The target is archaeal elongation factor 1-beta, a nucleotide exchange factor in protein synthesis. Its binding site combines largely hydrophobic strands and loops with an acidic helix, and the binder is a nanobody.

Target sequence: MGEFVALIDVVPEDIDVDFEDFVSKLKNVLPDNVVIEHYEIKPVAFGLKKARVRVRYPEEWGGTDRVEELLGQVEGIQGIEGIAFSKA

Starting nanobody: ELQLVESGGGLVQAGGSLTVSCAASGFTGRIERMGWSRQAPGKERELVAMITDMVLLKYADTVEGRFTISRDNAKNTLYLQMNSLKPEDTAMYYCVAASTRDTGSGPRYLVYWGQGTQVTVSG

The predicted pose of the binder on its target:
Amino acid sequence: MGEFVALIDVVPEDIDVDFEDFVSKLKNVLPDNVVIEHYEIKPVAFGLKKARVRVRYPEEWGGTDRVEELLGQVEGIQGIEGIAFSKA
Amino acid sequence: ELQLVESGGGLVQAGGSLTVSCAASGFTGRIERMGWSRQAPGKERELVAMITDMVLLKYADTVEGRFTISRDNAKNTLYLQMNSLKPEDTAMYYCVAASTRDTGSGPRYLVYWGQGTQVTVSG
């Protein structure tokens, strides 16, 4: 079957985060058929920044909820939000 | 939904003082922190001062000793008293608030911004 591509915002707890390391931790909780293809660093507030990750995953999962639950296993996250998804 | 309305901006001479206010309304949850950010022309937004619901205060190095953040819980109003103003303090000043909420998919970090109030320091 096909795949979806989603944008998901992930907000770490700390303001001085090494985002290469942070995104590496995000990749580590994902199964092989869920791939972070790209990320951007975006400002949030109060000195915080977030990773906006682009994730490819199986379309039978539907919306972003299951991907968000997996990403939420990473320690040091204070916010996760699915922004959009579409068929790849 | 939380609404933040700033007021009190204006034109002031260098060395002068000004107080800006932020009235908060329409929120049914818990605001865990509030603060002030500013944006000068052609620059990115910069956190100026913040206060948590536990009254923990933080200031940017560039304003420490000159600016004072305070909160009136009875009026749901946040203040920024600005003293010894300099031309480089010229900016749009925004009230900002944050709350976190658990969801079925994980936590959400919710950020609310006001429309801003202009502070212009001349001389």
């Amino acid at each position: 079957m096909g795949e979806f591509v989603a944008l998901i915002d992930v907000v770490p707890e700390d303001i001085d985060v090494d985002f290469e390391d942070f995104v590496s931790k995000l990749k580590n909780v994902l199964p092989d058929n869920v791939v972070i293809e790209h990320y951007e660093i975006k400002p949030v507030a109060f000195g915080l920044k977030k990773a906006r990750v682009r994730v490819r995953y199986p379309e039978e999962w539907g919306g972003t909820d299951r991907v968000e639950e997996l990403l939420g296993q990473v320690e040091g996250i204070q916010g996760i939000e699915g922004i959009a998804f579409s068929k790849a | 939904e939380l609404q933040l309305v700033e007021s009190g901006g204006g034109l002031v001479q260098a060395g002068g003082s000004l107080t800006v206010s932020c009235a908060a309304s329409g929120f049914t949850g818990r605001i865990e922190r509030m603060g002030w950010s500013r944006q000068a022309p052609g620059k990115e937004r910069e956190l100026v001062a913040m206060i948590t619901d536990m009254v923990l205060l933080k200031y940017a190095d560039t304003v420490e000793g000159r600016f004072t953040i305070s909160r009136d819980n009875a009026k749901n109003t946040l203040y920024l008293q600005m003293n010894s103003l300099k031309p480089e303090d010229t900016a749009m000043y925004y009230c900002v608030a944050a709350s976190t909420r658990d969801t079925g998919s994980g936590p959400r970090y919710l950020v609310y911004w006001g429309q801003g109030t202009q502070v212009t320091v001349s001389g």

Residues are numbered sequentially along each chain, not by an antibody scheme. At the start, the binder's Arg33, Leu47, Met50, Val96 and Ala98 surround target Phe46, while its CDR3 loop also reaches the strands and helix. All structures and outcomes here are computed predictions, plausible but untested by experiment.

## Position 109: phenylalanine

What happens when binder tyrosine 109, in CDR3, changes to phenylalanine? The variant outperforms the start in silico and becomes the working design. The ring still meets target Val44, Leu48 and Gln78 but loses Val11, while binder Ser105 switches its hydrogen bond from target Asp65 to Glu68. Shedding the hydroxyl probably suits this mostly nonpolar patch.

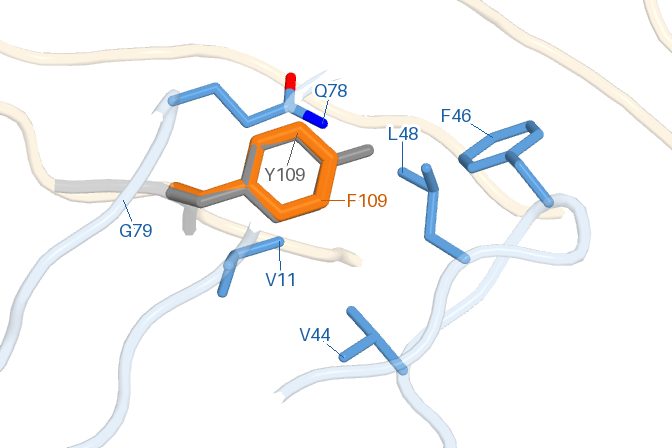
Tyrosine 109 (gray) to phenylalanine (orange), with target residues including Val11, Val44, Leu48 and Gln78 in blue. Throughout, dashed lines are the polar contacts of just the one model drawn; the text counts only contacts that most of the models share.

## Position 96: proline

How does valine 96 to proline, at the base of CDR3, fare? Predicted binding is about the same, so valine stays. Either nonpolar side chain rests against target Phe46.

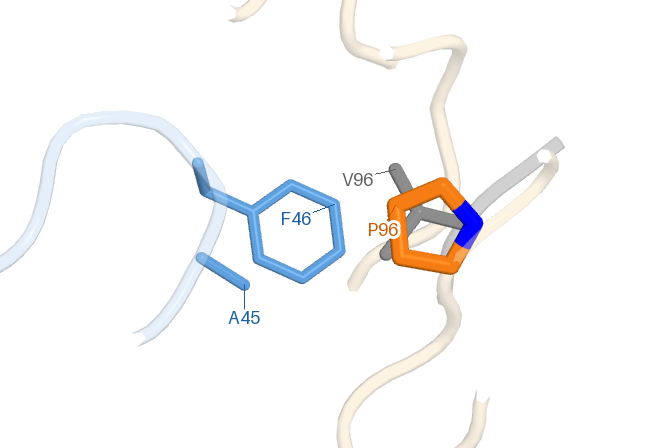
Valine 96 to proline, beside target Ala45 and Phe46.

## Position 105: threonine

What does serine 105 to threonine do in CDR3? It roughly matches the working design in silico and is set aside. Both hydroxyl-bearing residues touch target Asp65 and hydrogen-bond to Glu68. New contacts, from threonine to target Glu69 and binder Phe109 to target Val11, bring no evident benefit.

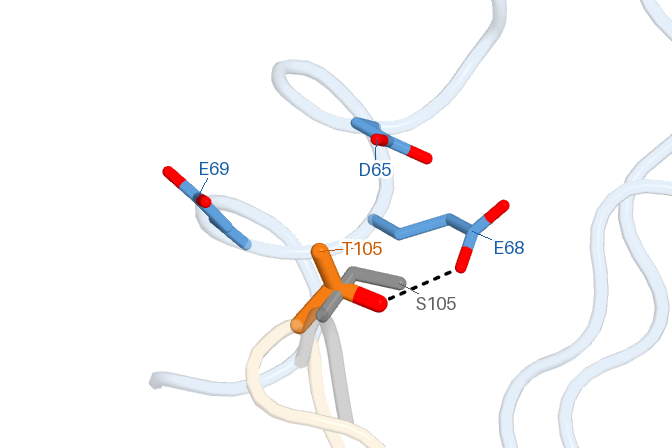
Serine 105 to threonine, near target Asp65, Glu68 and Glu69.

## Position 107: alanine

What follows from proline 107 to alanine, also in CDR3? The variant is predicted to bind far more weakly, so proline stays. The backbone hydrogen bond with target Ile80 survives and binder Phe109 regains target Val11, but packing against target Gln78 disappears. Proline's ring may both supply that contact and restrain the loop.

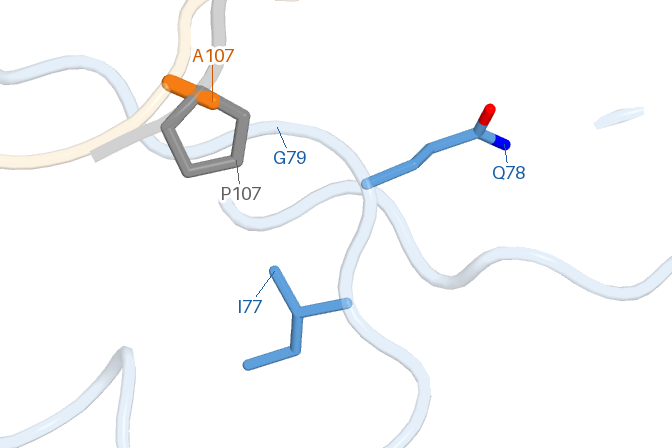
Proline 107 to alanine, beside target Ile77, Gln78 and Gly79.

## Position 107: glutamine

And proline 107 to glutamine? This variant underperforms in silico and is dropped. Glutamine keeps the bond with target Ile80 and trades packing against Gln78 for a hydrogen bond to its backbone, while binder Phe109 again reaches target Val11. These gains apparently cannot replace the ring.

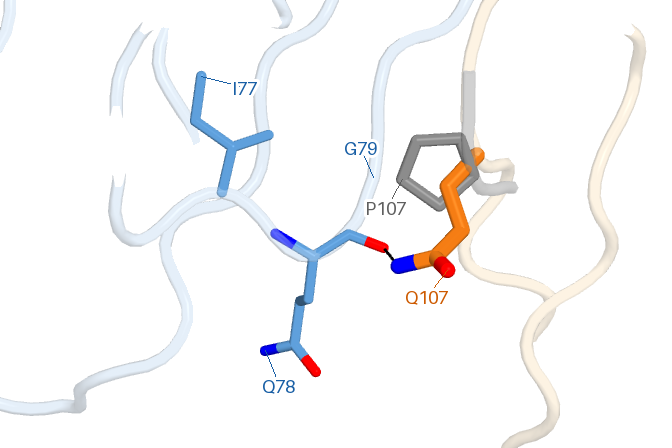
Proline 107 to glutamine, beside target Ile77, Gln78 and Gly79.

## Position 52: arginine

How does threonine 52 to arginine, in CDR2, compare? The variant is predicted to bind more tightly and becomes the working design. Neither residue touches the target consistently, and although binder Phe109 recovers target Val11, so did unsuccessful variants. The contacts leave the gain unexplained, though longer-range attraction to the acidic target is possible.

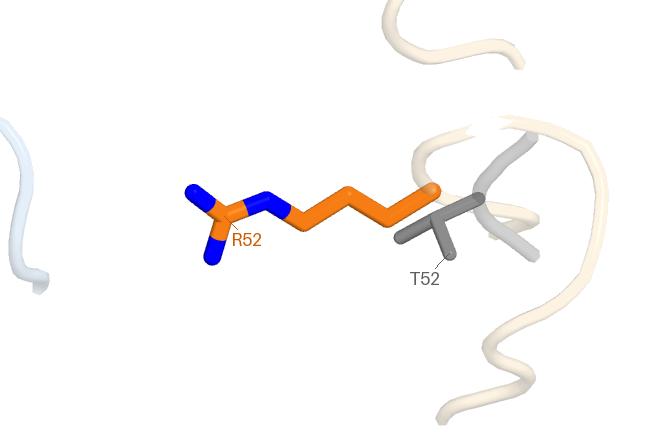
Threonine 52 to arginine, with no target residue close enough to show.

## Position 107: serine

What comes of proline 107 to serine? Predicted binding weakens, and proline is retained. Like glutamine, serine hydrogen-bonds to the backbones of target Gln78 and Ile80 but gives up the ring's packing. Binder Ser105 adds a hydrogen bond to target Asp65 and a contact with Glu69, seemingly too little to compensate.

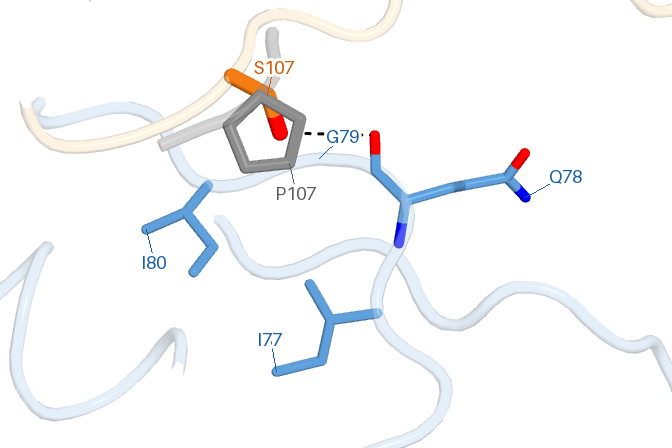
Proline 107 to serine, near target Ile77, Gln78, Gly79 and Ile80.

## Position 109: lysine

What is the effect of phenylalanine 109 to lysine? It underperforms by a wide margin in silico and is discarded. The ring lay against target Val11, Val44, Leu48 and Gln78, whereas the lysine variant cannot be placed reliably on the target. A flexible, charged side chain is probably costly to bury there.

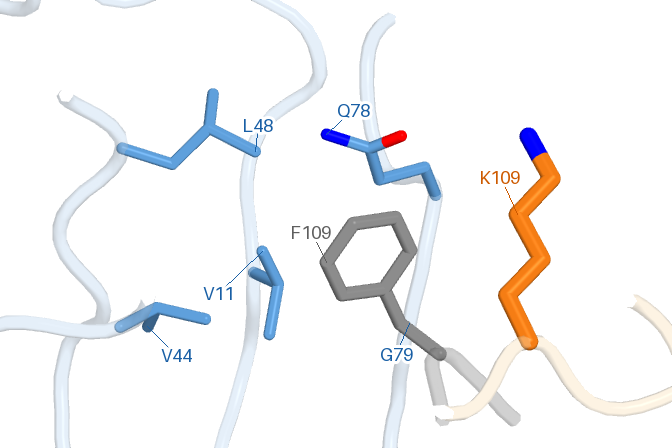
Phenylalanine 109 to lysine, overlaid on the earlier design's pose near target Val11, Val44, Leu48 and Gln78.

## Position 104: proline

How does CDR3 respond to glycine 104 to proline? The variant outperforms the working design in silico and replaces it. Both residues only graze target Glu69, so contacts do not explain the difference. Replacing flexible glycine may reduce the cost of ordering the loop.

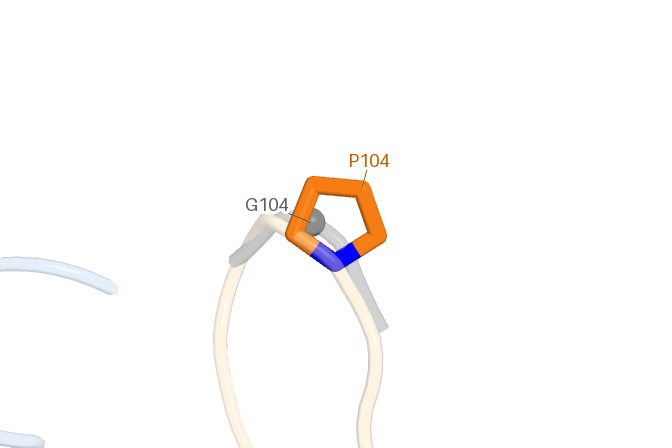
Glycine 104 to proline, with no target residue near enough to draw.

## Position 33: glutamine

What does arginine 33 to glutamine do in CDR1? The variant is predicted to bind more weakly, so arginine stays. In the working design, arginine lies against target Phe46 and Leu48, while glutamine meets only Phe46. The longer side chain probably covers this hydrophobic pair better.

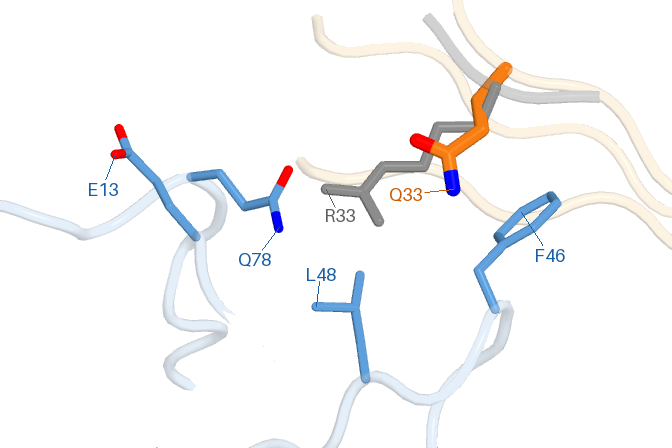
Arginine 33 to glutamine, near target Glu13, Phe46, Leu48 and Gln78.

## Position 107: glutamine in a new setting

How does proline 107 to glutamine fare with binder Arg52 and Pro104 present? It again underperforms in silico and is left behind. Glutamine retains only the backbone bond with target Ile80. Binder Arg108 also loses two links it has by now formed, a salt bridge to target Glu68 and a hydrogen bond to the Ile80 backbone, suggesting that proline helps position its neighbor.

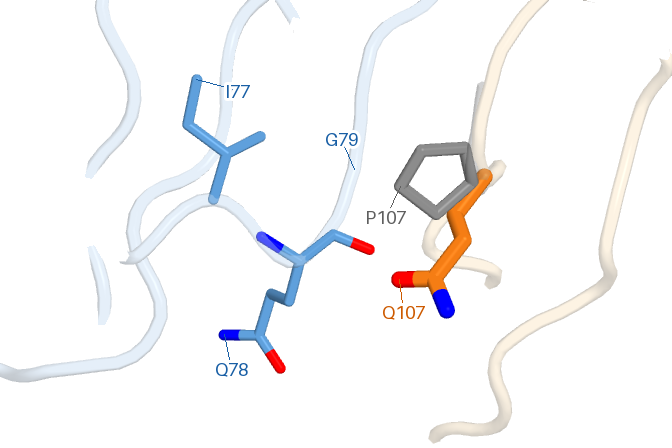
Proline 107 to glutamine, with target Ile77, Gln78 and Gly79.

## Position 98: valine

What about alanine 98 to valine in CDR3? Predicted binding is much weaker, and alanine remains. Its methyl group sits against target Phe46, but with valine no dependable bound arrangement emerges. The branched side chain may crowd the space that the target's ring needs.

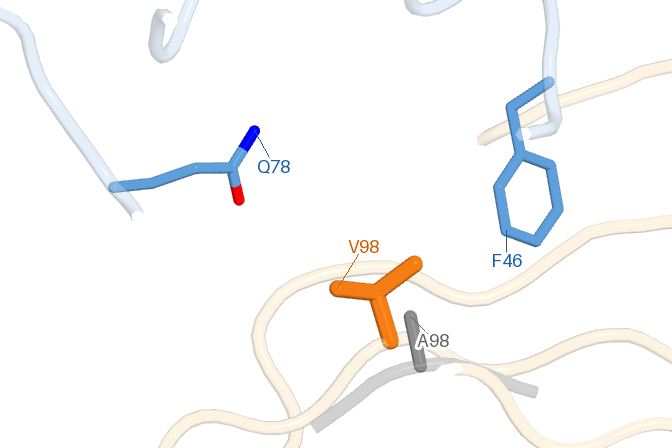
Alanine 98 to valine, beside target Phe46 and Gln78.

## Position 33: valine

Where does arginine 33 to valine lead? The variant greatly underperforms in silico and is not kept. Like glutamine, valine holds target Phe46 but loses Leu48. The contacts do not explain the larger penalty, which may reflect valine's still shorter reach or lack of a polar tip.

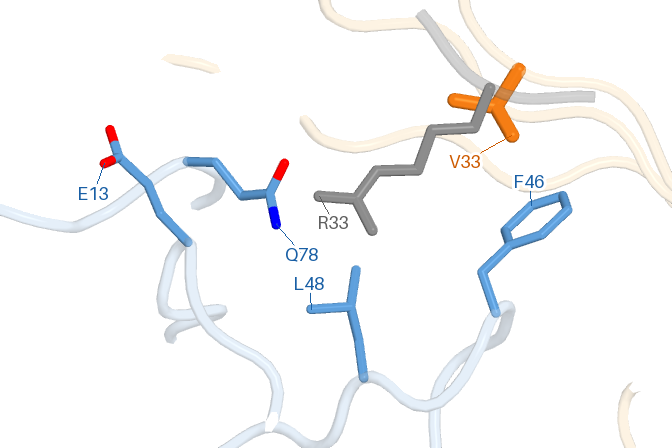
Arginine 33 to valine, near target Glu13, Phe46, Leu48 and Gln78.

## Position 104: arginine

What results from proline 104 to arginine? The variant is predicted to bind about as tightly, so proline stays. Arginine likewise only brushes target Glu69, forming no salt bridge. The tie suggests that the earlier gain owes more to replacing glycine than to proline's ring.

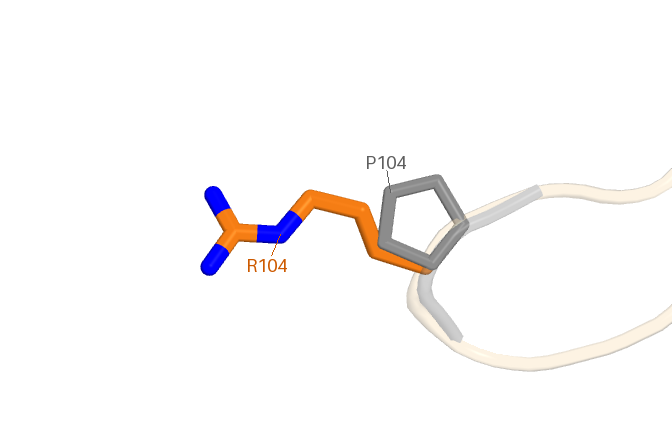
Proline 104 to arginine, with no target residue close enough to appear.

## Position 107: glycine

How does proline 107 to glycine compare? It underperforms heavily in silico and is dropped. The backbone bond with target Ile80 persists, but the Gln78 packing goes, and binder Ser105 loses contact with target Asp65. Binder Arg108 exchanges its bonds to target Glu68 and Ile80 for a salt bridge with Glu81. A looser loop could account for this rearrangement.

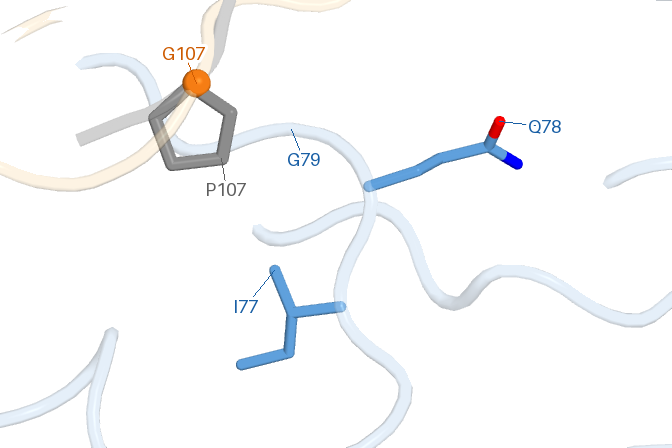
Proline 107 to glycine, beside target Ile77, Gln78 and Gly79.

## Position 98: leucine

What happens with alanine 98 to leucine? The variant is predicted to bind far more weakly, leaving the working design unchanged. Alanine fits against target Phe46, while leucine, like valine, yields no trustworthy model of the complex. Both results point to a lack of room.

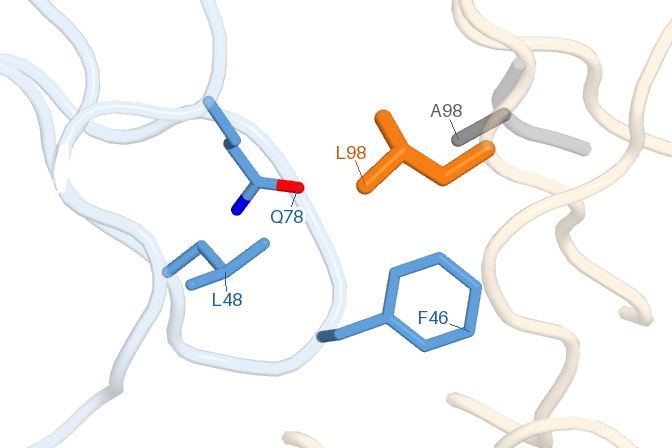
Alanine 98 to leucine, near target Phe46, Leu48 and Gln78.

## What the predictions favor

The best design combines three substitutions: tyrosine 109 to phenylalanine, threonine 52 to arginine and glycine 104 to proline. It far outperforms the start in silico, with a confidently modelled interface.

Final nanobody: ELQLVESGGGLVQAGGSLTVSCAASGFTGRIERMGWSRQAPGKERELVAMIRDMVLLKYADTVEGRFTISRDNAKNTLYLQMNSLKPEDTAMYYCVAASTRDTPSGPRFLVYWGQGTQVTVSG

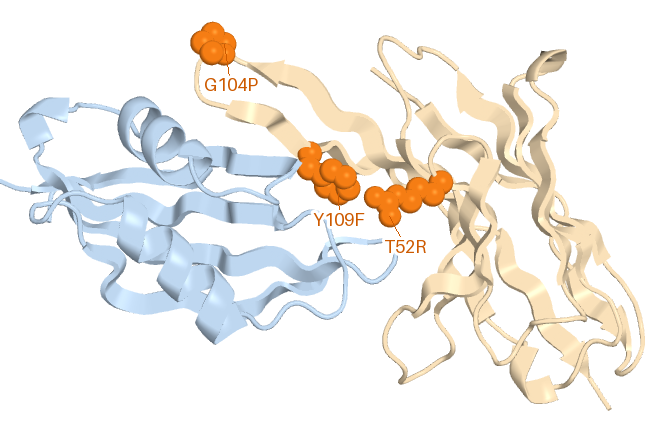
The final complex, with the target pale blue, the binder pale orange and the substituted side chains as orange spheres.

The predictions favor a snug pocket around target Phe46, built from the binder's long Arg33, nonpolar Leu47, Met50 and Val96, and small Ala98, with Val111 against neighboring target Ala45. At binder position 109, they favor a nonpolar aromatic ring over target Val11, Val44, Leu48 and Gln78.

Along CDR3, proline is preferred at 107, where it meets target Gln78 and pairs its backbone with Ile80. The hydroxyl of binder Ser105 and the positive charge of Arg108 engage target Glu68. Arginine at 52 and proline or arginine at 104 are favored despite little direct contact.

The changes to avoid, on these predictions, are extra bulk at 98, a shorter side chain at 33, a charged residue such as lysine at 109, and replacing proline at 107, even when the replacement adds a hydrogen bond.